Student: The target is valyl-tRNA synthetase from Pseudomonas.

Target sequence: MRNVKITLIALALASGTTVAQGKALREGDRYMCSWGAGTAARAQELKLAGVSLYAARQKIQRYKFDKSWMRMMAMGITEQTYDSPSRLKPTAVRASFYEECVRYKLARK

Starting binder: DPEEDRAIDAYVEGMRLVRKAERGEPDLEKLKKALAELKRILEEVKDGPEAEVIREAIDLLEEVIKKL

Structure prediction before any mutation:
């Protein structure tokens, strides 16, 4: 198993939607994508360090979440990251997650 | 909060099943159950901040099921 793209956001971004839009991304969606990208990078760091999924969920759950949806997404992102066979660097995961998230939000809104 | 935990667990399971289906291993029975559970939870949270996240998961589940 090689060169498997990270399945990034918990949503349909894994579908590879390429609909580029000229319209602006909503500020709330930009924040969610940026926050999600950071969470994905952190989960990837833990995965590469050999931390179990269970322990990674516990560590990430201790973050202070301003909103309840953040905790929900954080757990989904952590599971998605561990379910992926990817060994990409966390910085690559952050970038890929953000790009896919933005693409998804633009395509569906 | 037990209700919030239930919503998180249902969301995580739904997304796991979507990923499994995208890998070519769909479980139609479980996908339908996950969809029904998330729709029930959406009714409970209505306009709560989780609603958008849950709605997106529902959309994904529906898309995957439709292709089967």
């Amino acid at each position: 198993m090689r060169n498997v793209k990270i399945t990034l956001i918990a949503l349909a971004l894994a579908s590879g939607t390429t609909v580029a839009q000229g319209k602006a991304l909503r500020e709330g969606d930009r924040y969610m994508c940026s926050w999600g990208a950071g969470t994905a990078a952190r989960a990837q760091e833990l995965k590469l360090a050999g931390v179990s999924l269970y322990a990674a969920r516990q560590k990430i759950q201790r973050y202070k979440f301003d909103k309840s949806w953040m905790r929900m997404m954080a757990m989904g992102i952590t599971e998605q990251t561990y379910d992926s066979p990817s060994r990409l660097k966390p910085t690559a995961v952050r970038a890929s997650f953000y790009e896919e998230c933005v693409r998804y939000k633009l395509a569906r809104k | 909060d037990p209700e919030e935990d239930r919503a998180i667990d249902a969301y995580v399971e739904g997304m796991r099943l979507v990923r499994k289906a995208e890998r070519g291993e769909p479980d139609l029975e479980k996908l339908k159950k996950a969809l029904a559970e998330l729709k029930r939870i959406l009714e409970e949270v209505k306009d709560g901040p989780e609603a958008e996240v849950i709605r997106e998961a529902i959309d994904l589940l529906e898309e995957v099921i439709k292709k089967l």

Tutor: All structures and outcomes here are computed predictions, with no experimental confirmation.

Student: What does R23H + E52D + L60F do to the binder?

Tutor: Binder Arg23 and Glu52 form salt bridges with target Asp83 and Arg26, respectively, and Leu60 rests against target Ala12. Predicted binding is much weaker. No reliable binding arrangement emerges, and the three mutations cannot be judged separately.

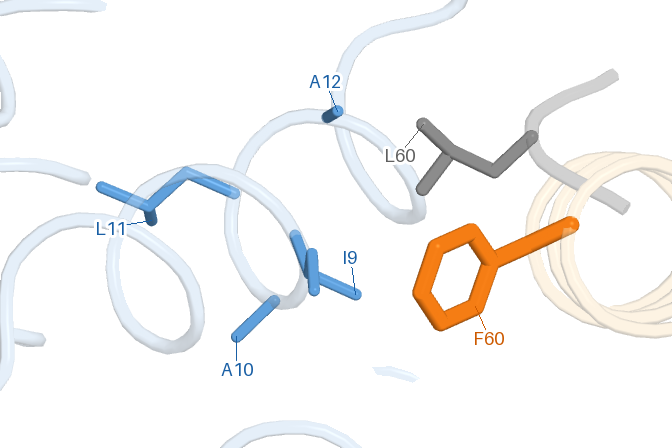
L60F near target Ile9, Leu11 and Ala12, with the old side chain gray, the new one orange and target residues blue. Only one of the repeated predictions is pictured each time, with dashes for its possible hydrogen bonds; the text follows the consensus of the predictions, so the two can differ.

Student: And A7W + R23Y + L60M?

Tutor: Binder Ala7 only grazes target Met72, while Arg23 and Leu60 touch target Asp83 and Ala12. Predicted affinity decreases sharply, again without a credible complex. Both rounds remove the Arg23 salt bridge, a possible cause, but both also change position 60.

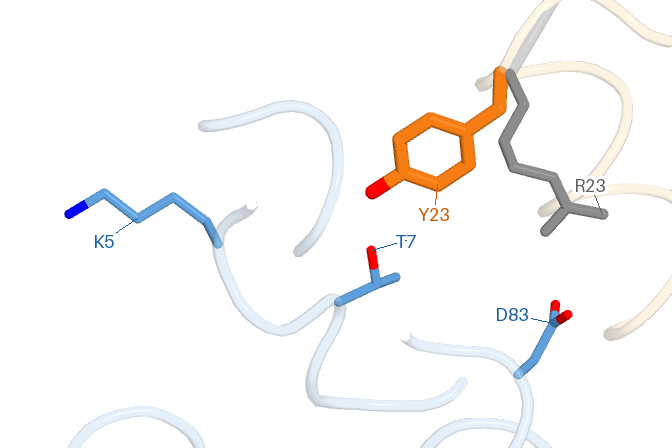
R23Y, overlaid on the earlier pose, near target Lys5, Thr7 and Asp83.

Student: What about E56R alone?

Tutor: Glu56, in the binder's third helix, lies against target Tyr104 and pairs with target Lys105. The mutation is computed to be unfavorable. Arginine keeps the tyrosine contact and adds a hydrogen bond there, but the salt bridge goes, and a positive charge probably suits the neighboring lysine poorly.

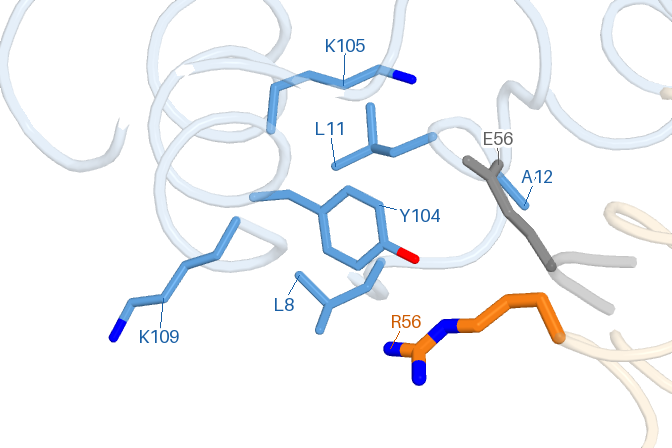
E56R near target Tyr104 and Lys105.

Student: How does A7M fare?

Tutor: Ala7, in the binder's first helix, scarcely reaches target Met72. Predicted binding is stronger, making this the running best. The longer, flexible side chain settles against Met72, which may help. Binder Glu4 also gains a hydrogen bond to target Ser68, and binder Glu50 now bonds to the backbone of target Ser68 and Trp69.

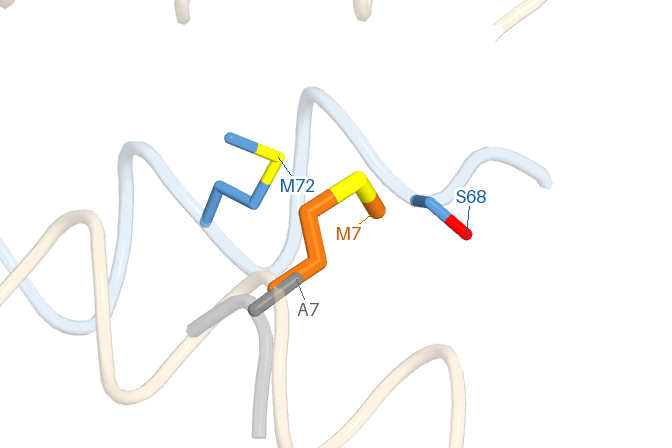
A7M near target Ser68 and Met72.

Student: With Met7 in place, what about D5W + R19E + D59M?

Tutor: Binder Asp5 has no lasting contact, Asp59 brushes target Tyr104, and Arg19 lies on target Gln80 while pairing with target Asp83. The set is computed to be highly unfavorable, leaving the binder's placement uncertain. Turning Arg19 negative beside an aspartate could cause repulsion, though that mutation is not isolated.

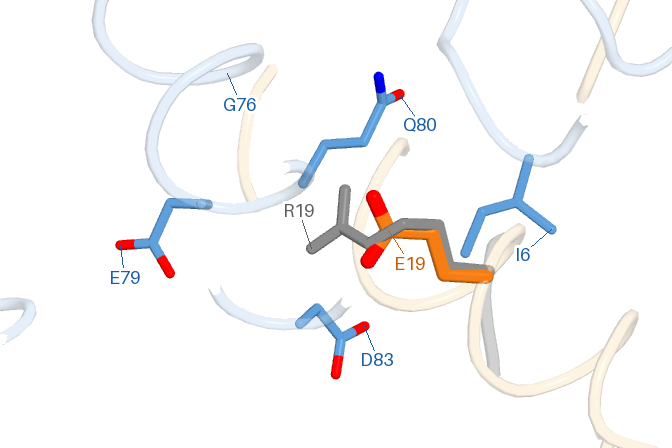
R19E, overlaid on the earlier pose, near target Glu79, Gln80 and Asp83.

Student: And Y11S + E22H + E56F?

Tutor: Binder Tyr11 covers target Met72, Glu22 touches target Leu11, and Glu56 meets target Tyr104 and Lys105. Predicted affinity falls steeply, and no dependable pose remains. Stripping an aromatic ring from Met72 is one plausible contributor.

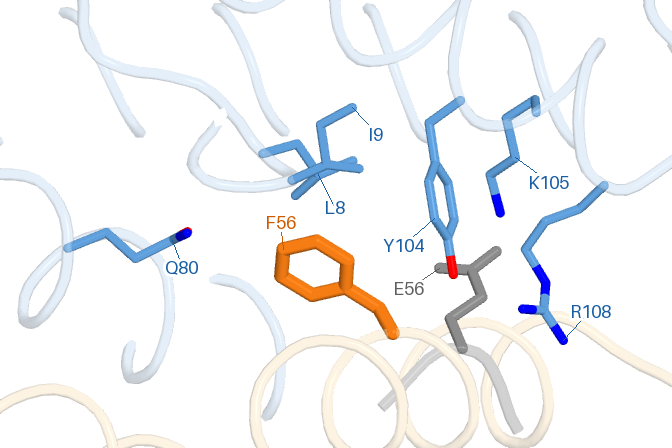
E56F near target Tyr104, Lys105 and Arg108.

Student: What happens with M7W + E50F + E56M?

Tutor: Binder Met7 contacts target Met72, Glu50 holds the backbone of target Ser68 and Trp69, and Glu56 pairs with target Lys105. Predicted binding is far weaker. Trp7 hardly touches Met72, Phe50 adds packing there but cannot make the hydrogen bonds, and Met56 loses the salt bridge. Any of these could contribute.

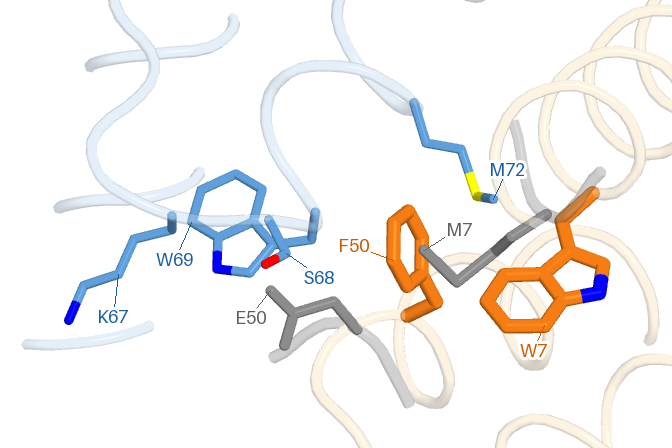
E50F and M7W near target Ser68, Trp69 and Met72.

Student: And E50I by itself?

Tutor: Binder Glu50 both leans on target Ser68 and Trp69 and bonds to their backbone. Predicted affinity decreases. Isoleucine sits against target Trp69 and Met72 without those bonds, and binder Met7 loses its packing on Met72. Nonpolar contact seems a poor exchange for a carboxylate that can accept backbone hydrogen bonds.

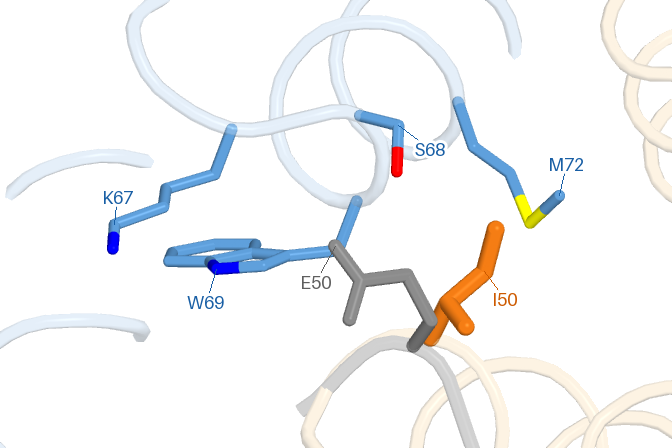
E50I near target Ser68, Trp69 and Met72.

Student: What does M7N do?

Tutor: Binder Met7 lies against target Met72. Predicted binding is essentially unchanged, so methionine stays. Asparagine only skims Met72, which suggests that this packing alone does not explain the earlier gain from A7M.

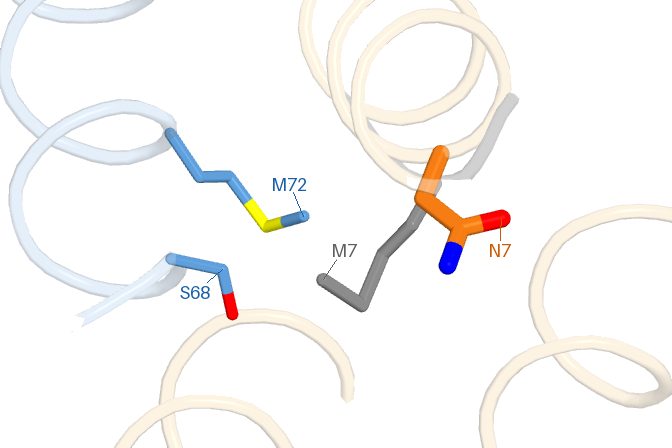
M7N near target Ser68 and Met72.

Student: And I8W?

Tutor: Ile8, in the binder's first helix, nestles among target Arg71, Met72 and Met75. Predicted affinity decreases greatly, and the binder finds no convincing position. The rigid double ring of tryptophan is probably too large for the space isoleucine fills.

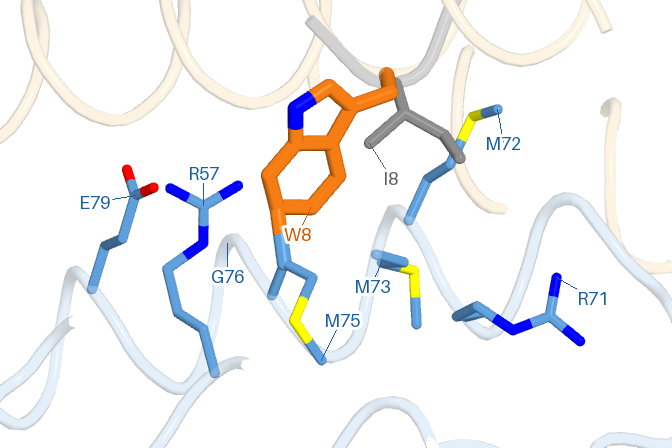
I8W near target Arg71, Met72 and Met75.

Student: How about D5E + M7K + E50S?

Tutor: Binder Asp5 makes no stable contact, Met7 touches target Met72, and Glu50 bonds to the target backbone. The combination is computed to be unfavorable. Glu5 remains unengaged, Lys7 barely reaches Met72, and Ser50 bonds to target Ser68 but not Trp69. Serine may be too short, although the other mutations cloud that reading.

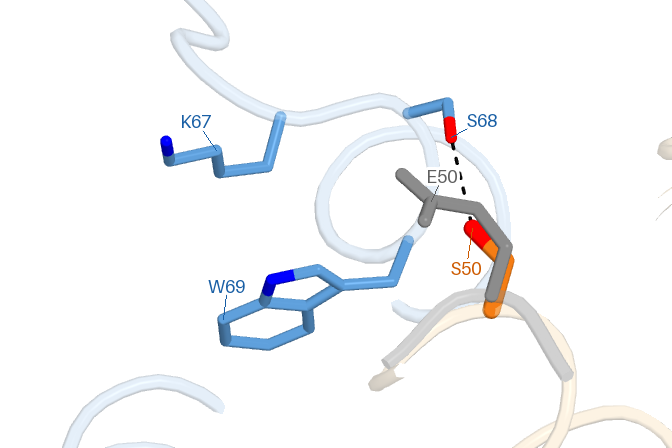
E50S near target Lys67, Ser68 and Trp69.

Student: What about R19K?

Tutor: Binder Arg19 rests on target Gln80 and forms a salt bridge with target Asp83. Predicted binding is much weaker, with no trustworthy complex. Lysine keeps the positive charge, so arginine's extra reach, or its flat tip with several hydrogen-bond donors, seems to matter.

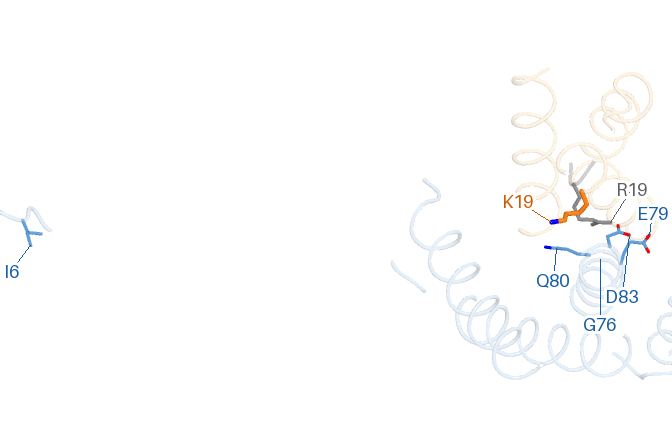
R19K near target Glu79, Gln80 and Asp83.

Student: And I54L?

Tutor: Ile54, in the binder's third helix, presses against target Met72. Predicted affinity increases greatly, and this becomes the running best. Leucine touches the same residue, and binder Glu56 even loses its salt bridge to target Lys105, so the contacts do not explain the gain. Leucine branches farther from the backbone, which may suit the helix or fit Met72 more closely.

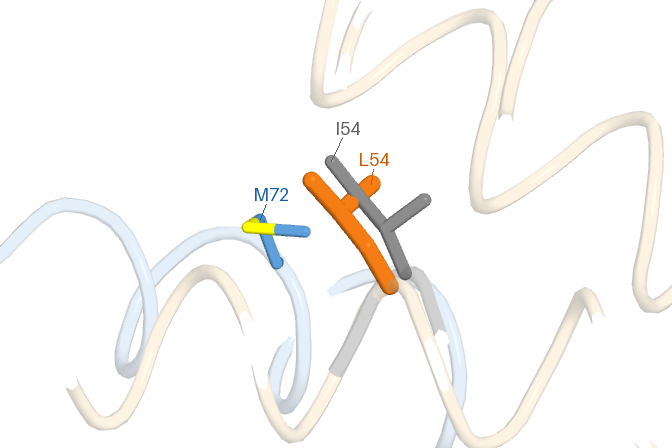
I54L near target Met72.

Student: With Met7 and Leu54 in place, what does E50L do?

Tutor: Binder Glu50 still sits against target Ser68 and Trp69, bonded to their backbone. The mutation is computed to be unfavorable. Leucine touches both, plus target Met72, and salt bridges appear from binder Asp5 to target Arg71 and from Glu56 to target Lys105. But the backbone bonds go, as does a hydrogen bond from binder Asp59 to target Tyr104. As with isoleucine, packing apparently cannot replace the carboxylate.

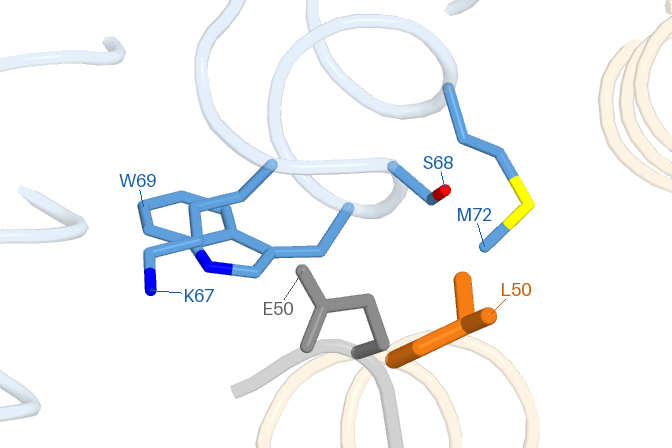
E50L near target Ser68, Trp69 and Met72.

Student: How does E4K + R19K + E56L fare?

Tutor: Binder Glu4 bonds to target Ser68, Arg19 pairs with target Asp83, and Glu56 leans on target Tyr104. Predicted binding is far weaker, and no pose is well supported. R19K alone has that effect on the earlier design, so this round says little about the other two mutations.

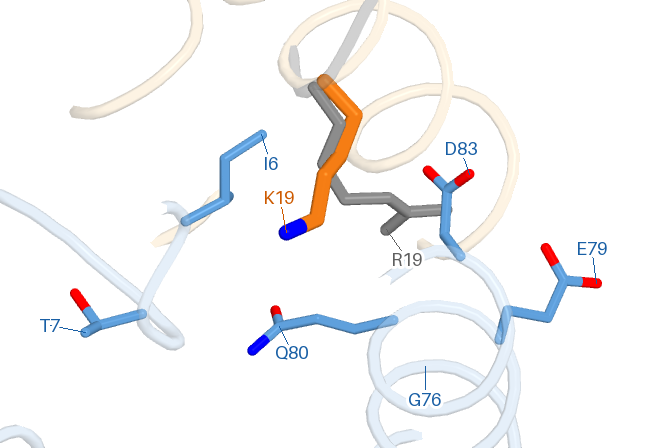
R19K, overlaid on the earlier pose, near target Glu79, Gln80 and Asp83.

Student: And E4N + E52W + E56M?

Tutor: Binder Glu4 and Glu56 contact target Ser68 and Tyr104, while Glu52 pairs with target Arg26 and Lys105, close to target Asp29. Predicted affinity drops sharply, without a reliable complex. Removing three negative charges may cost attraction to the target's basic residues, or tryptophan may crowd the site.

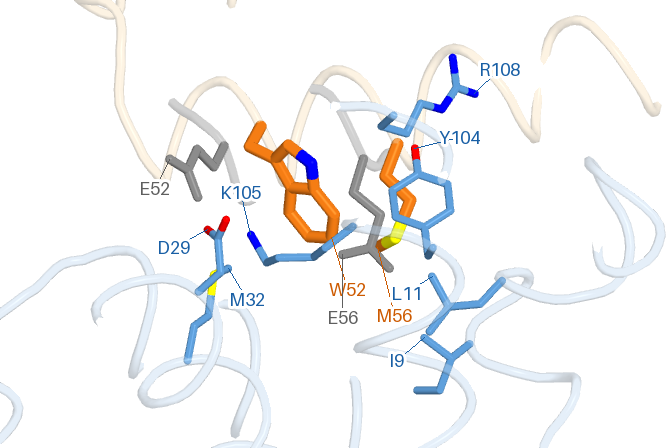
E52W and E56M near target Asp29, Tyr104 and Lys105.

Student: What about E3F + E22L + L60K?

Tutor: In the running best, binder Glu3 and Leu60 have no lasting target contact, and Glu22 just grazes target Ile6. Predicted binding is stronger, so all three are kept. None of the new side chains steadily touches the target, though binder Glu50 gains packing against target Met72. The effect may be indirect, and no single mutation can take the credit.

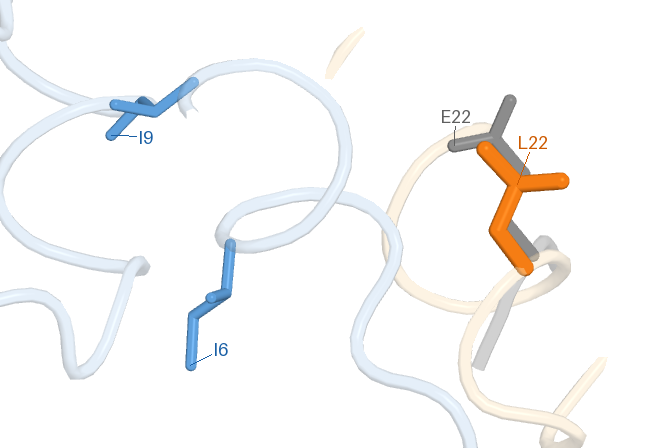
E22L near target Ile6 and Ile9.

Student: And I8D?

Tutor: Binder Ile8 sits among target Arg71, Met72 and Met75. The mutation is computed to be highly unfavorable. The binder shifts, Asp8 makes no stable contact, and binder Glu4, Val12 and Pro49 lose packing against target Ser68, Glu79 and Met32, respectively. A short, charged side chain probably cannot settle against two methionines, even with an arginine nearby.

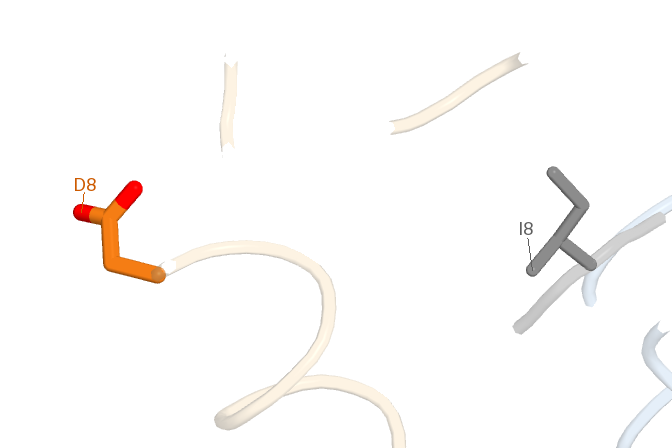
I8D, with the old binder overlaid on the new pose and no target residue close enough to draw.

Student: Which design is best overall?

Tutor: The one carrying E3F + A7M + E22L + I54L + L60K. Its predicted binding is far stronger than that of the starting binder, and its interface is modelled with confidence.

Final binder: DPFEDRMIDAYVEGMRLVRKALRGEPDLEKLKKALAELKRILEEVKDGPEAEVLREAIDKLEEVIKKL

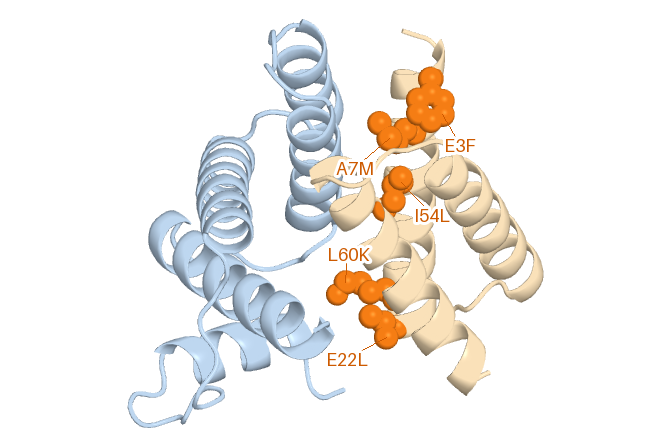
The final complex, with the target pale blue, the binder pale orange and side chains that differ from the start as orange spheres.

Student: What does this target want from a binder?

Tutor: The predictions favor a nonpolar cluster around target Met72, supplied by binder Met7, Ile8, Tyr11, Val53 and Leu54, with Val12 against target Met75. Position 8 appears to need a medium-sized hydrophobic side chain, and position 54 prefers leucine to isoleucine. Position 7 accepts methionine or asparagine about equally.

Around that cluster, they favor specific polar contacts: binder Glu50 at the backbone of target Trp69, Arg19 at target Asp83, and glutamate over arginine at position 56, beside target Tyr104. Binder Arg23 also pairs with Asp83, and Glu4 and Asp59 bond to target Ser68 and Tyr104, though none of the three is tested alone.

The predictions argue against tryptophan or aspartate at position 8, nonpolar replacements for Glu50, and even lysine in place of Arg19.